The target is a LEA-2 subgroup domain-containing protein from Hyphomicrobiales, a member of the late embryogenesis abundant family. Its binding site is the largely nonpolar face of a beta sheet, with adjoining loops and a few charged residues. A 71-residue minibinder lays its second and third helices across this face.

Target sequence: MNGFYAGYFAGGAGNGLAMFVIADGKISGADMAGVSFDGAFGEDEEGKLTGTVSVQVPPGVTVVQGVTAPAQGLTYEVPFVFPMKFDKEPFLELRTPLGNVNVRLQKVRELP

Starting binder: MTIRERIRKKLEELSKKYPRLDIEYVENAAYSVYLKVKKMGIDPKEIQEGLDEVAEAFYKPYARLIEIINN

Structure prediction before any mutation:
Amino acid sequence: MNGFYAGYFAGGAGNGLAMFVIADGKISGADMAGVSFDGAFGEDEEGKLTGTVSVQVPPGVTVVQGVTAPAQGLTYEVPFVFPMKFDKEPFLELRTPLGNVNVRLQKVRELP
Amino acid sequence: MTIRERIRKKLEELSKKYPRLDIEYVENAAYSVYLKVKKMGIDPKEIQEGLDEVAEAFYKPYARLIEIINN
């Protein structure tokens, strides 16, 4: 699962594009609006990938859920439970504190 | 050439073929990810090639729409 991923997001108020890298259980990413993503995960007892992603939204940016970050910016965490082959799913639903987001993750390159 | 300049050059090449995304936004996202991932110890060449492929994935879907409109 280590690799470079293209992320395609859809929320209630819009859609977006993001770049992600997954390496050794760590997630690093950024989207086209300047939102930053940092996360980690491990395999749970059911063989699923369980973790959290911290999302940092710059001031004045409106996320796909329709919320505009205030002057101080906005940081929130998104817990997730994904199947092992998450990049084979047509989309995955994320329940975030700001509203639901559907995401498609496309692996574009392996990391050795 | 700096890493940011190299990223910009690649995006300029893609935007000539697939003109639809603001190069500055894609460049900023790619550079942000590059810096974070470099701290993880991944070879800079691997990072650059991987981010090039992500950028290509963004640009290519729009090229199909542009071709339809221009026909």
């Amino acid at each position: 699962m280590n690799g470079f991923y293209a992320g395609y997001f859809a929320g209630g108020a819009g859609n977006g594009l993001a770049m992600f890298v997954i390496a050794d259980g760590k997630i690093s990413g950024a989207d086209m609006a300047g939102v930053s993503f940092d996360g980690a995960f491990g395999e749970d007892e059911e063989g699923k990938l369980t973790g959290t992603v911290s999302v940092q939204v710059p001031p004045g940016v409106t996320v796909v859920q329709g919320v505009t970050a205030p002057a101080q910016g906005l940081t929130y965490e998104v817990p997730f439970v994904f199947p092992m082959k998450f990049d084979k799913e047509p989309f995955l639903e994320l329940r975030t504190p700001l509203g639901n987001v559907n995401v498609r993750l496309q692996k574009v390159r392996e990391l050795p | 050439m700096t890493i940011r300049e190299r990223i910009r050059k690649k995006l300029e090449e893609l935007s000539k073929k697939y003109p639809r995304l603001d190069i500055e936004y894609v460049e900023n996202a790619a550079y942000s990810v590059y810096l974070k991932v470099k701290k993880m110890g991944i070879d800079p060449k691997e990072i650059q090639e991987g981010l090039d492929e992500v950028a290509e994935a963004f640009y290519k879907p729009y090229a199909r729409l542009i071709e339809i409109i221009n026909n």

All structures and changes in binding are computed, not measured. Target residues are identified as such; all others belong to the binder.

## Design 1: positions 47, 50 and 54

The edits are Ile47 to Trp, Gly50 to Lys and Val54 to Tyr. Ile47 and Gly50 only graze the target, while Val54 nestles among target Phe4, Tyr5, Ala6, Met19 and Val108. This binder is predicted to engage far less tightly than the start. No reliable pose emerges, perhaps because three larger side chains cannot fit under the third helix.

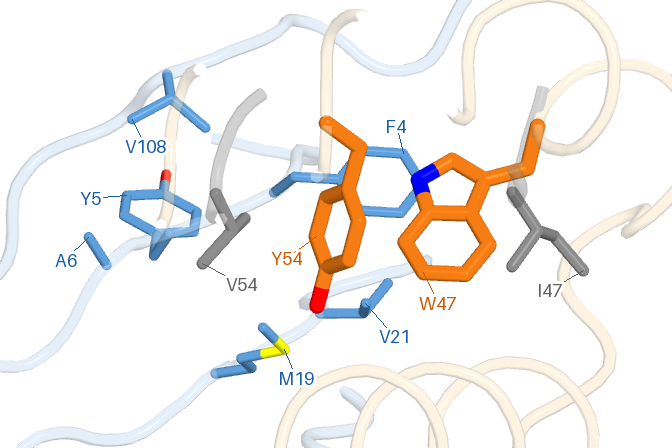
Val54 to Tyr and Ile47 to Trp, overlaid on the earlier pose near target Phe4, Met19 and Val108, with old side chains gray, new ones orange and target residues blue. In every panel, a dashed line is a polar contact in that particular model; the description keeps to bonds found in a majority of the models.

## Design 2: positions 36, 51 and 58

Lys36 to Tyr accompanies Leu51 to Trp and Phe58 to Trp. Lys36 forms a salt bridge with target Asp38 and hydrogen bonds nearby, Leu51 meets target Phe4, and Phe58 sits among target Ala6, Tyr8, Leu17, Ala18, Met19 and Met32. Predicted binding is far worse than that of the start. The binder cannot be placed confidently, plausibly through both crowding and lost polar bonds.

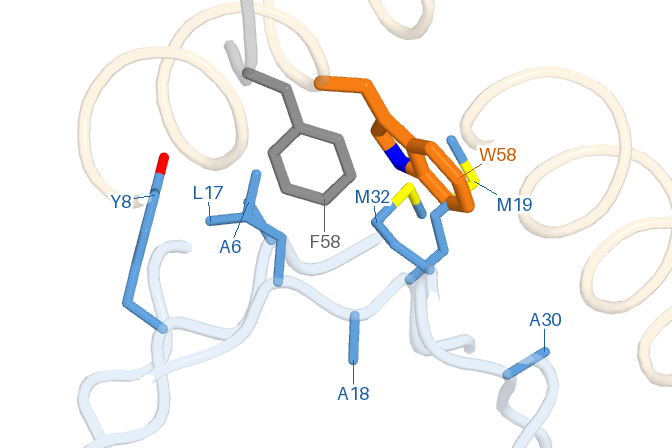
Phe58 to Trp, overlaid on the earlier pose near target Tyr8, Leu17, Met19 and Met32.

## Design 3: position 57

Ala57 to Val enlarges a residue that brushes target Ala6, Tyr8 and Val108. Essentially no effect on affinity is expected, so the start is retained. Valine packs against target Val108 while Glu53 loses that contact, which may be an even trade.

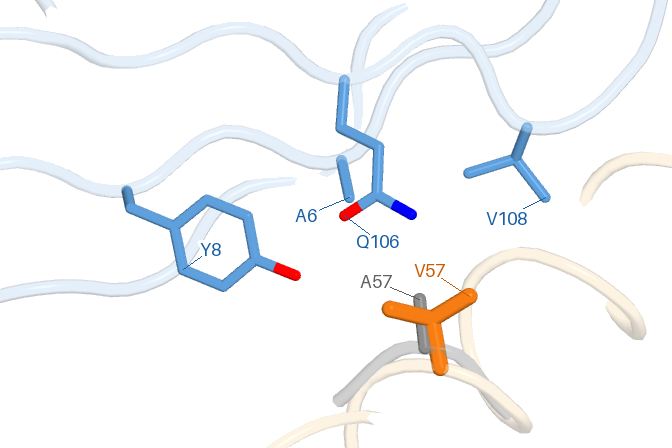
Ala57 to Val beside target Ala6, Tyr8, Gln106 and Val108.

## Design 4: position 25

Tyr25 to Pro replaces a ring resting on target Met32. The edit boosts predicted binding, giving the best design so far. Proline touches the same methionine, so contacts do not explain the gain; its rigid backbone may suit this early part of the second helix.

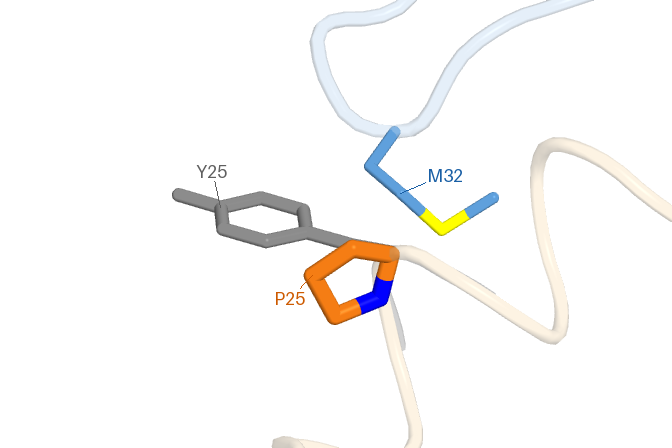
Tyr25 to Pro beside target Met32.

## Design 5: positions 36, 50 and 69

Lys36 to Leu removes the partner of target Asp38, Gly50 to Tyr adds bulk near target Phe4, Val108 and Arg109, and Ile69 to Ser shortens a residue touching target Asn15. Together they are predicted to weaken binding greatly. No dependable pose results; leucine's inability to form a salt bridge and crowding at position 50 could both contribute.

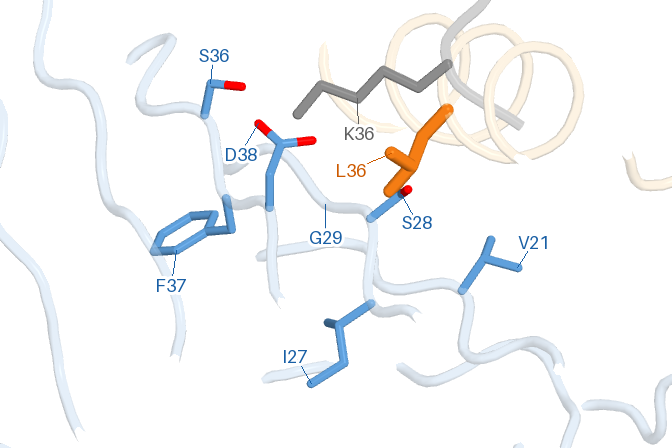
Lys36 to Leu, overlaid on the earlier pose near target Ser28, Ser36 and Asp38.

## Design 6: position 50

Gly50 to Trp alone changes the glycine that skims target Phe4, Val108 and Arg109. Modelled binding deteriorates sharply versus the best design so far. Tryptophan reaches target Arg109 and Pro112, but Leu21 leaves target Leu17, and Ala29 and Val33 leave target Ala30. The ring probably acts as a wedge, disturbing the fit elsewhere.

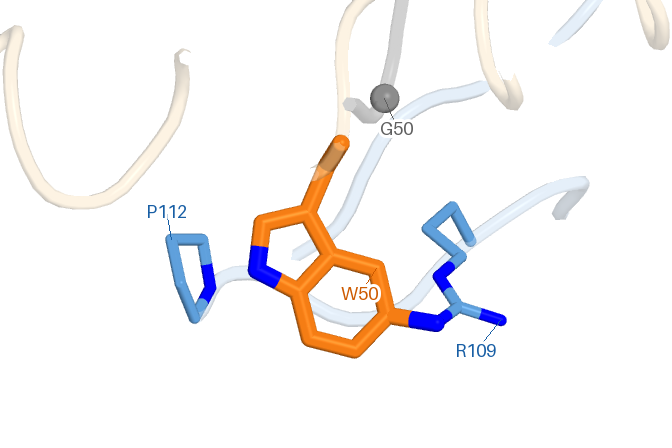
Gly50 to Trp near target Arg109 and Pro112, with the old binder overlaid on the new pose.

## Design 7: positions 32, 57 and 66

The edits are Ser32 to Arg, Ala57 to Leu and Ile66 to Val. Ser32 grazes target Ala30, Ala57 lightly meets the sheet, and Ile66 has no lasting contact. This binder is expected to engage about as tightly as the best design so far and is set aside. Arg32 hydrogen-bonds to target Gly34 and Ser36, and Leu57 meets target Gln106 and Val108. Losses may offset these gains: Lys36 releases target Ser36, and Val54 leaves target Phe4.

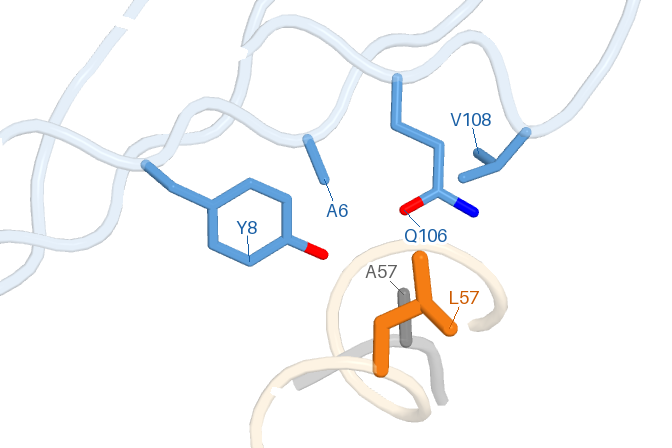
Ala57 to Leu beside target Gln106 and Val108.

## Design 8: positions 50, 54 and 57

Gly50 to Tyr, Val54 to Asp and Ala57 to Arg alter successive helical turns facing target Val108. Computed binding is far worse than that of the best design so far. No credible pose is found, probably reflecting excess bulk and the cost of burying charge against nonpolar residues.

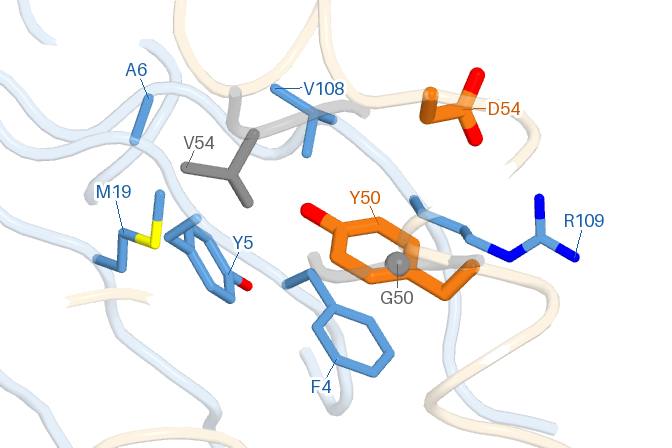
Val54 to Asp and Gly50 to Tyr, overlaid on the earlier pose near target Phe4, Met19, Val108 and Arg109.

## Design 9: position 69

Ile69 to His changes a residue near the binder's end that leans on target Asn15. No appreciable effect on affinity is expected, and the edit is dropped. Histidine makes no persistent contact, suggesting that this peripheral interaction contributes little.

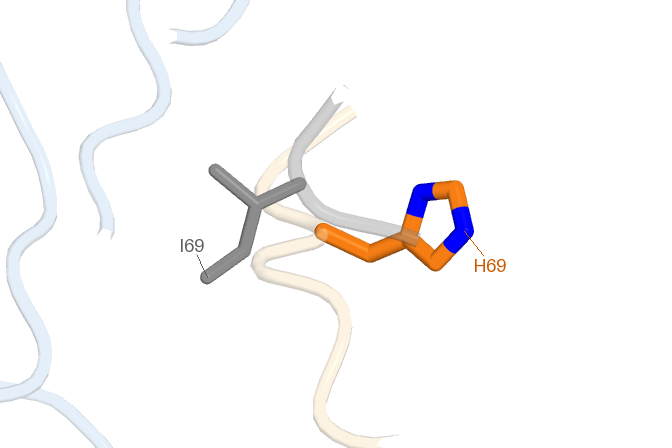
Ile69 to His, with the old binder overlaid on the new pose and no target residue close enough to draw.

## Design 10: position 49

Glu49 to Lys reverses a charge that forms a salt bridge with target Arg109. The swap boosts predicted binding and is carried forward. Lysine lies against that arginine despite their like charges, and Ile42 gains contact with target Pro112. The added packing may help, but the contacts do not fully explain the result.

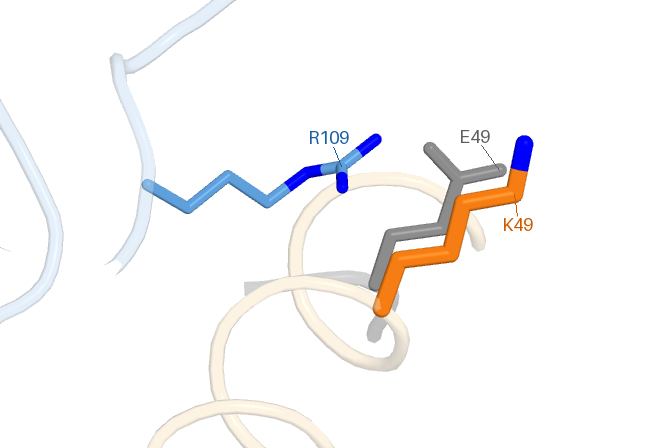
Glu49 to Lys beside target Arg109.

## Design 11: positions 46, 58 and 69

Glu46 to Arg joins Phe58 to Trp and Ile69 to Val. Glu46 pairs with target Arg109 and touches target Pro112, Phe58 fills its nonpolar hollow, and Ile69 now lacks a stable partner. The edits are predicted to weaken binding greatly. Arg46 loses the salt bridge, and Trp58 retains only target Met19, suggesting that the larger ring fits poorly, though its effect is not isolated.

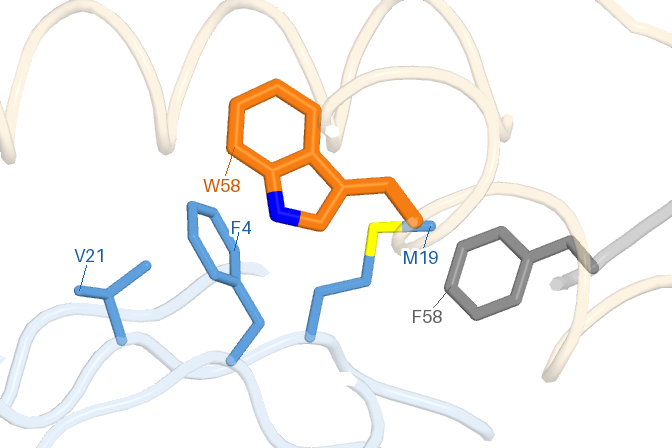
Phe58 to Trp near target Phe4, Met19 and Val21, with the old binder overlaid on the new pose.

## Design 12: position 37

Val37 to Ala trims a side chain resting on target Val21. Predicted binding holds about steady, so the best design so far stands. Alanine keeps that contact, and Met40 and Ile47 gain packing, perhaps balancing the loss of Lys36's hydrogen bonds to the target backbone.

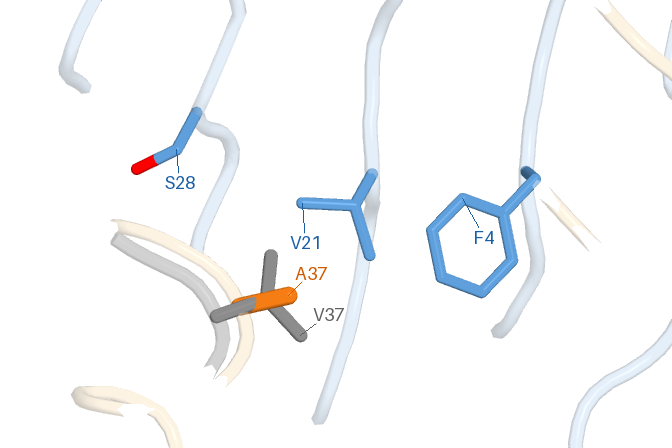
Val37 to Ala beside target Phe4, Val21 and Ser28.

## Design 13: positions 36, 37 and 50

Lys36 to Gly, Val37 to Ala and Gly50 to Ile change residues facing target Asp38, Val21 and Arg109, respectively. This binder is predicted to engage less tightly than the best design so far. The pose shifts, the lysine's polar bonds vanish, and Ile50 meets target Arg109 and Pro112. Lost anchoring and wedging at position 50 are both plausible causes.

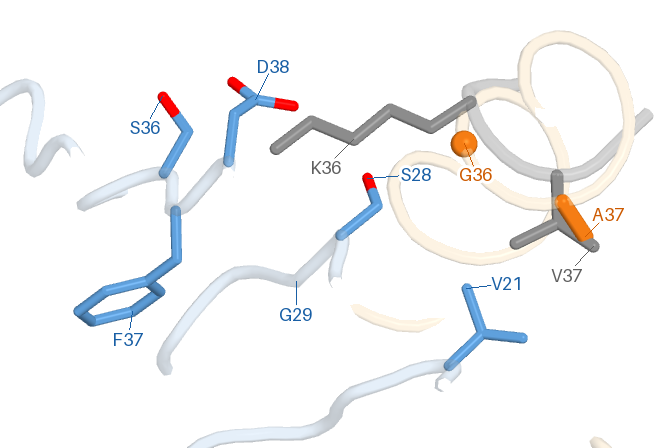
Lys36 to Gly and Val37 to Ala near target Val21, Ser28 and Asp38.

## Design 14: positions 37, 57 and 65

The edits are Val37 to Ala, Ala57 to Val and Leu65 to Gly. Val37 rests on target Val21, while Ala57 and Leu65 both brush target Tyr8. Predicted binding is better than that of the best design so far, and all three are kept. Ala37 touches target Phe4 and Val21, Val57 meets target Val108, and Gly65 makes only glancing contacts. The first two edits were neutral singly, so the gain may come from Gly65 or from the combination.

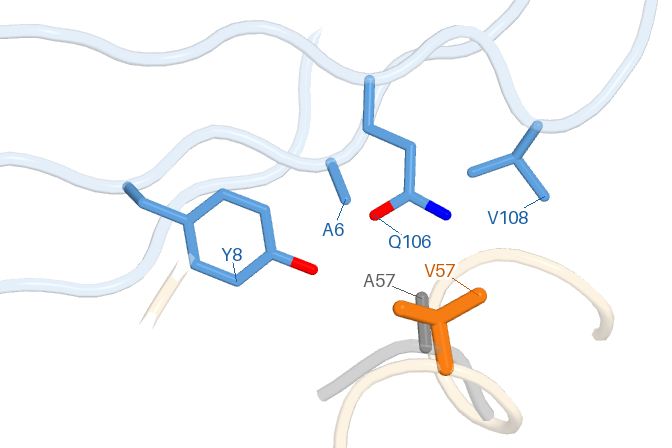
Ala57 to Val near target Ala6, Tyr8, Gln106 and Val108.

## Design 15: positions 32, 49 and 68

Ser32 to Asp, Lys49 to Arg and Ile68 to Arg change residues beside target Ala30, Arg109 and Arg104, respectively. Little effect on affinity is expected, and none is kept. Asp32 settles against target Ala30, Arg49 behaves like lysine, and Arg68 loses contact. Lys36 regains its bonds to the target backbone, possibly offsetting packing lost at the binder's end.

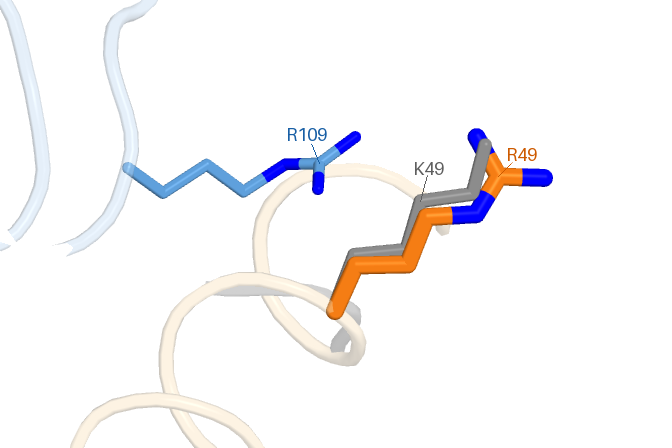
Lys49 to Arg beside target Arg109.

## Design 16: positions 20, 30 and 61

Arg20 to Gly accompanies Ala30 to Tyr and Pro61 to Met. Of the old residues, only Ala30 has a steady partner, target Met19. Swapped into the best design so far, the edits boost predicted binding and are retained. Gly20 has no steady contact and Tyr30 only grazes target Met19, but Leu51 now meets that methionine, and Met61 and Tyr62 reach target Leu17. This added nonpolar packing, or removing a proline from within a helix, may explain the shared gain.

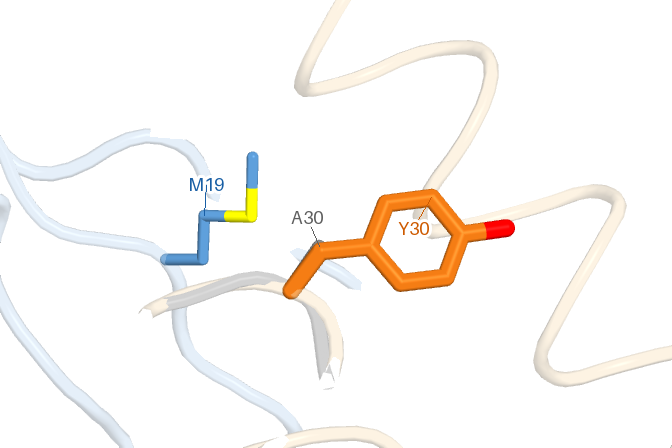
Ala30 to Tyr beside target Met19.

## What the predictions favor

Design 16 is the best overall, with predicted binding far better than the start. It carries Gly20, Pro25, Tyr30, Ala37, Lys49, Val57, Met61 and Gly65.

Final binder: MTIRERIRKKLEELSKKYPGLDIEPVENAYYSVYLKAKKMGIDPKEIQKGLDEVAEVFYKMYARGIEIINN

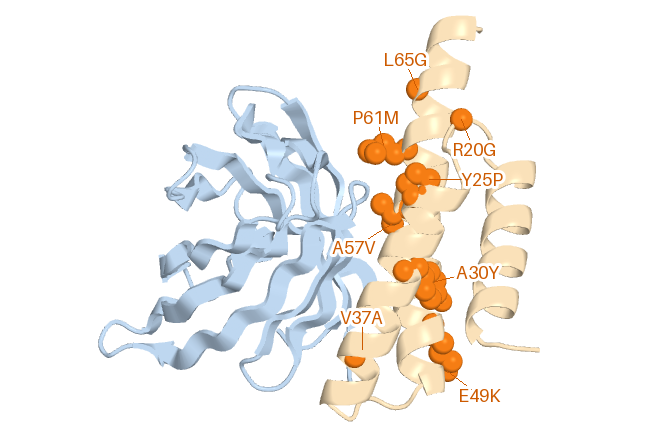
The final complex, with the target pale blue, the binder pale orange and side chains that differ from the start as orange spheres.

The predictions favor two helices lying close against the sheet. Val54 and Phe58 form the nonpolar center around target Ala6 and Met19, supported by compact residues at 29, 33 and 37 and by Leu51. Met61 and Tyr62 extend the packing to target Leu17. Lys36 and Glu53 supply opposite charges for target Asp38 and Arg109. Proline at 25 and lysine at 49 each improve predicted binding alone, for uncertain reasons.

Position 50 appears best left as glycine, since every design that enlarges it fares worse. The predictions also disfavor tyrosine or aspartate at 54, tryptophan at 58 and the loss of Lys36, although that evidence comes only from combined edits. Added contacts at 32 and 57 bring little by themselves, so preserving the close fit of the center appears to matter more than adding bulk.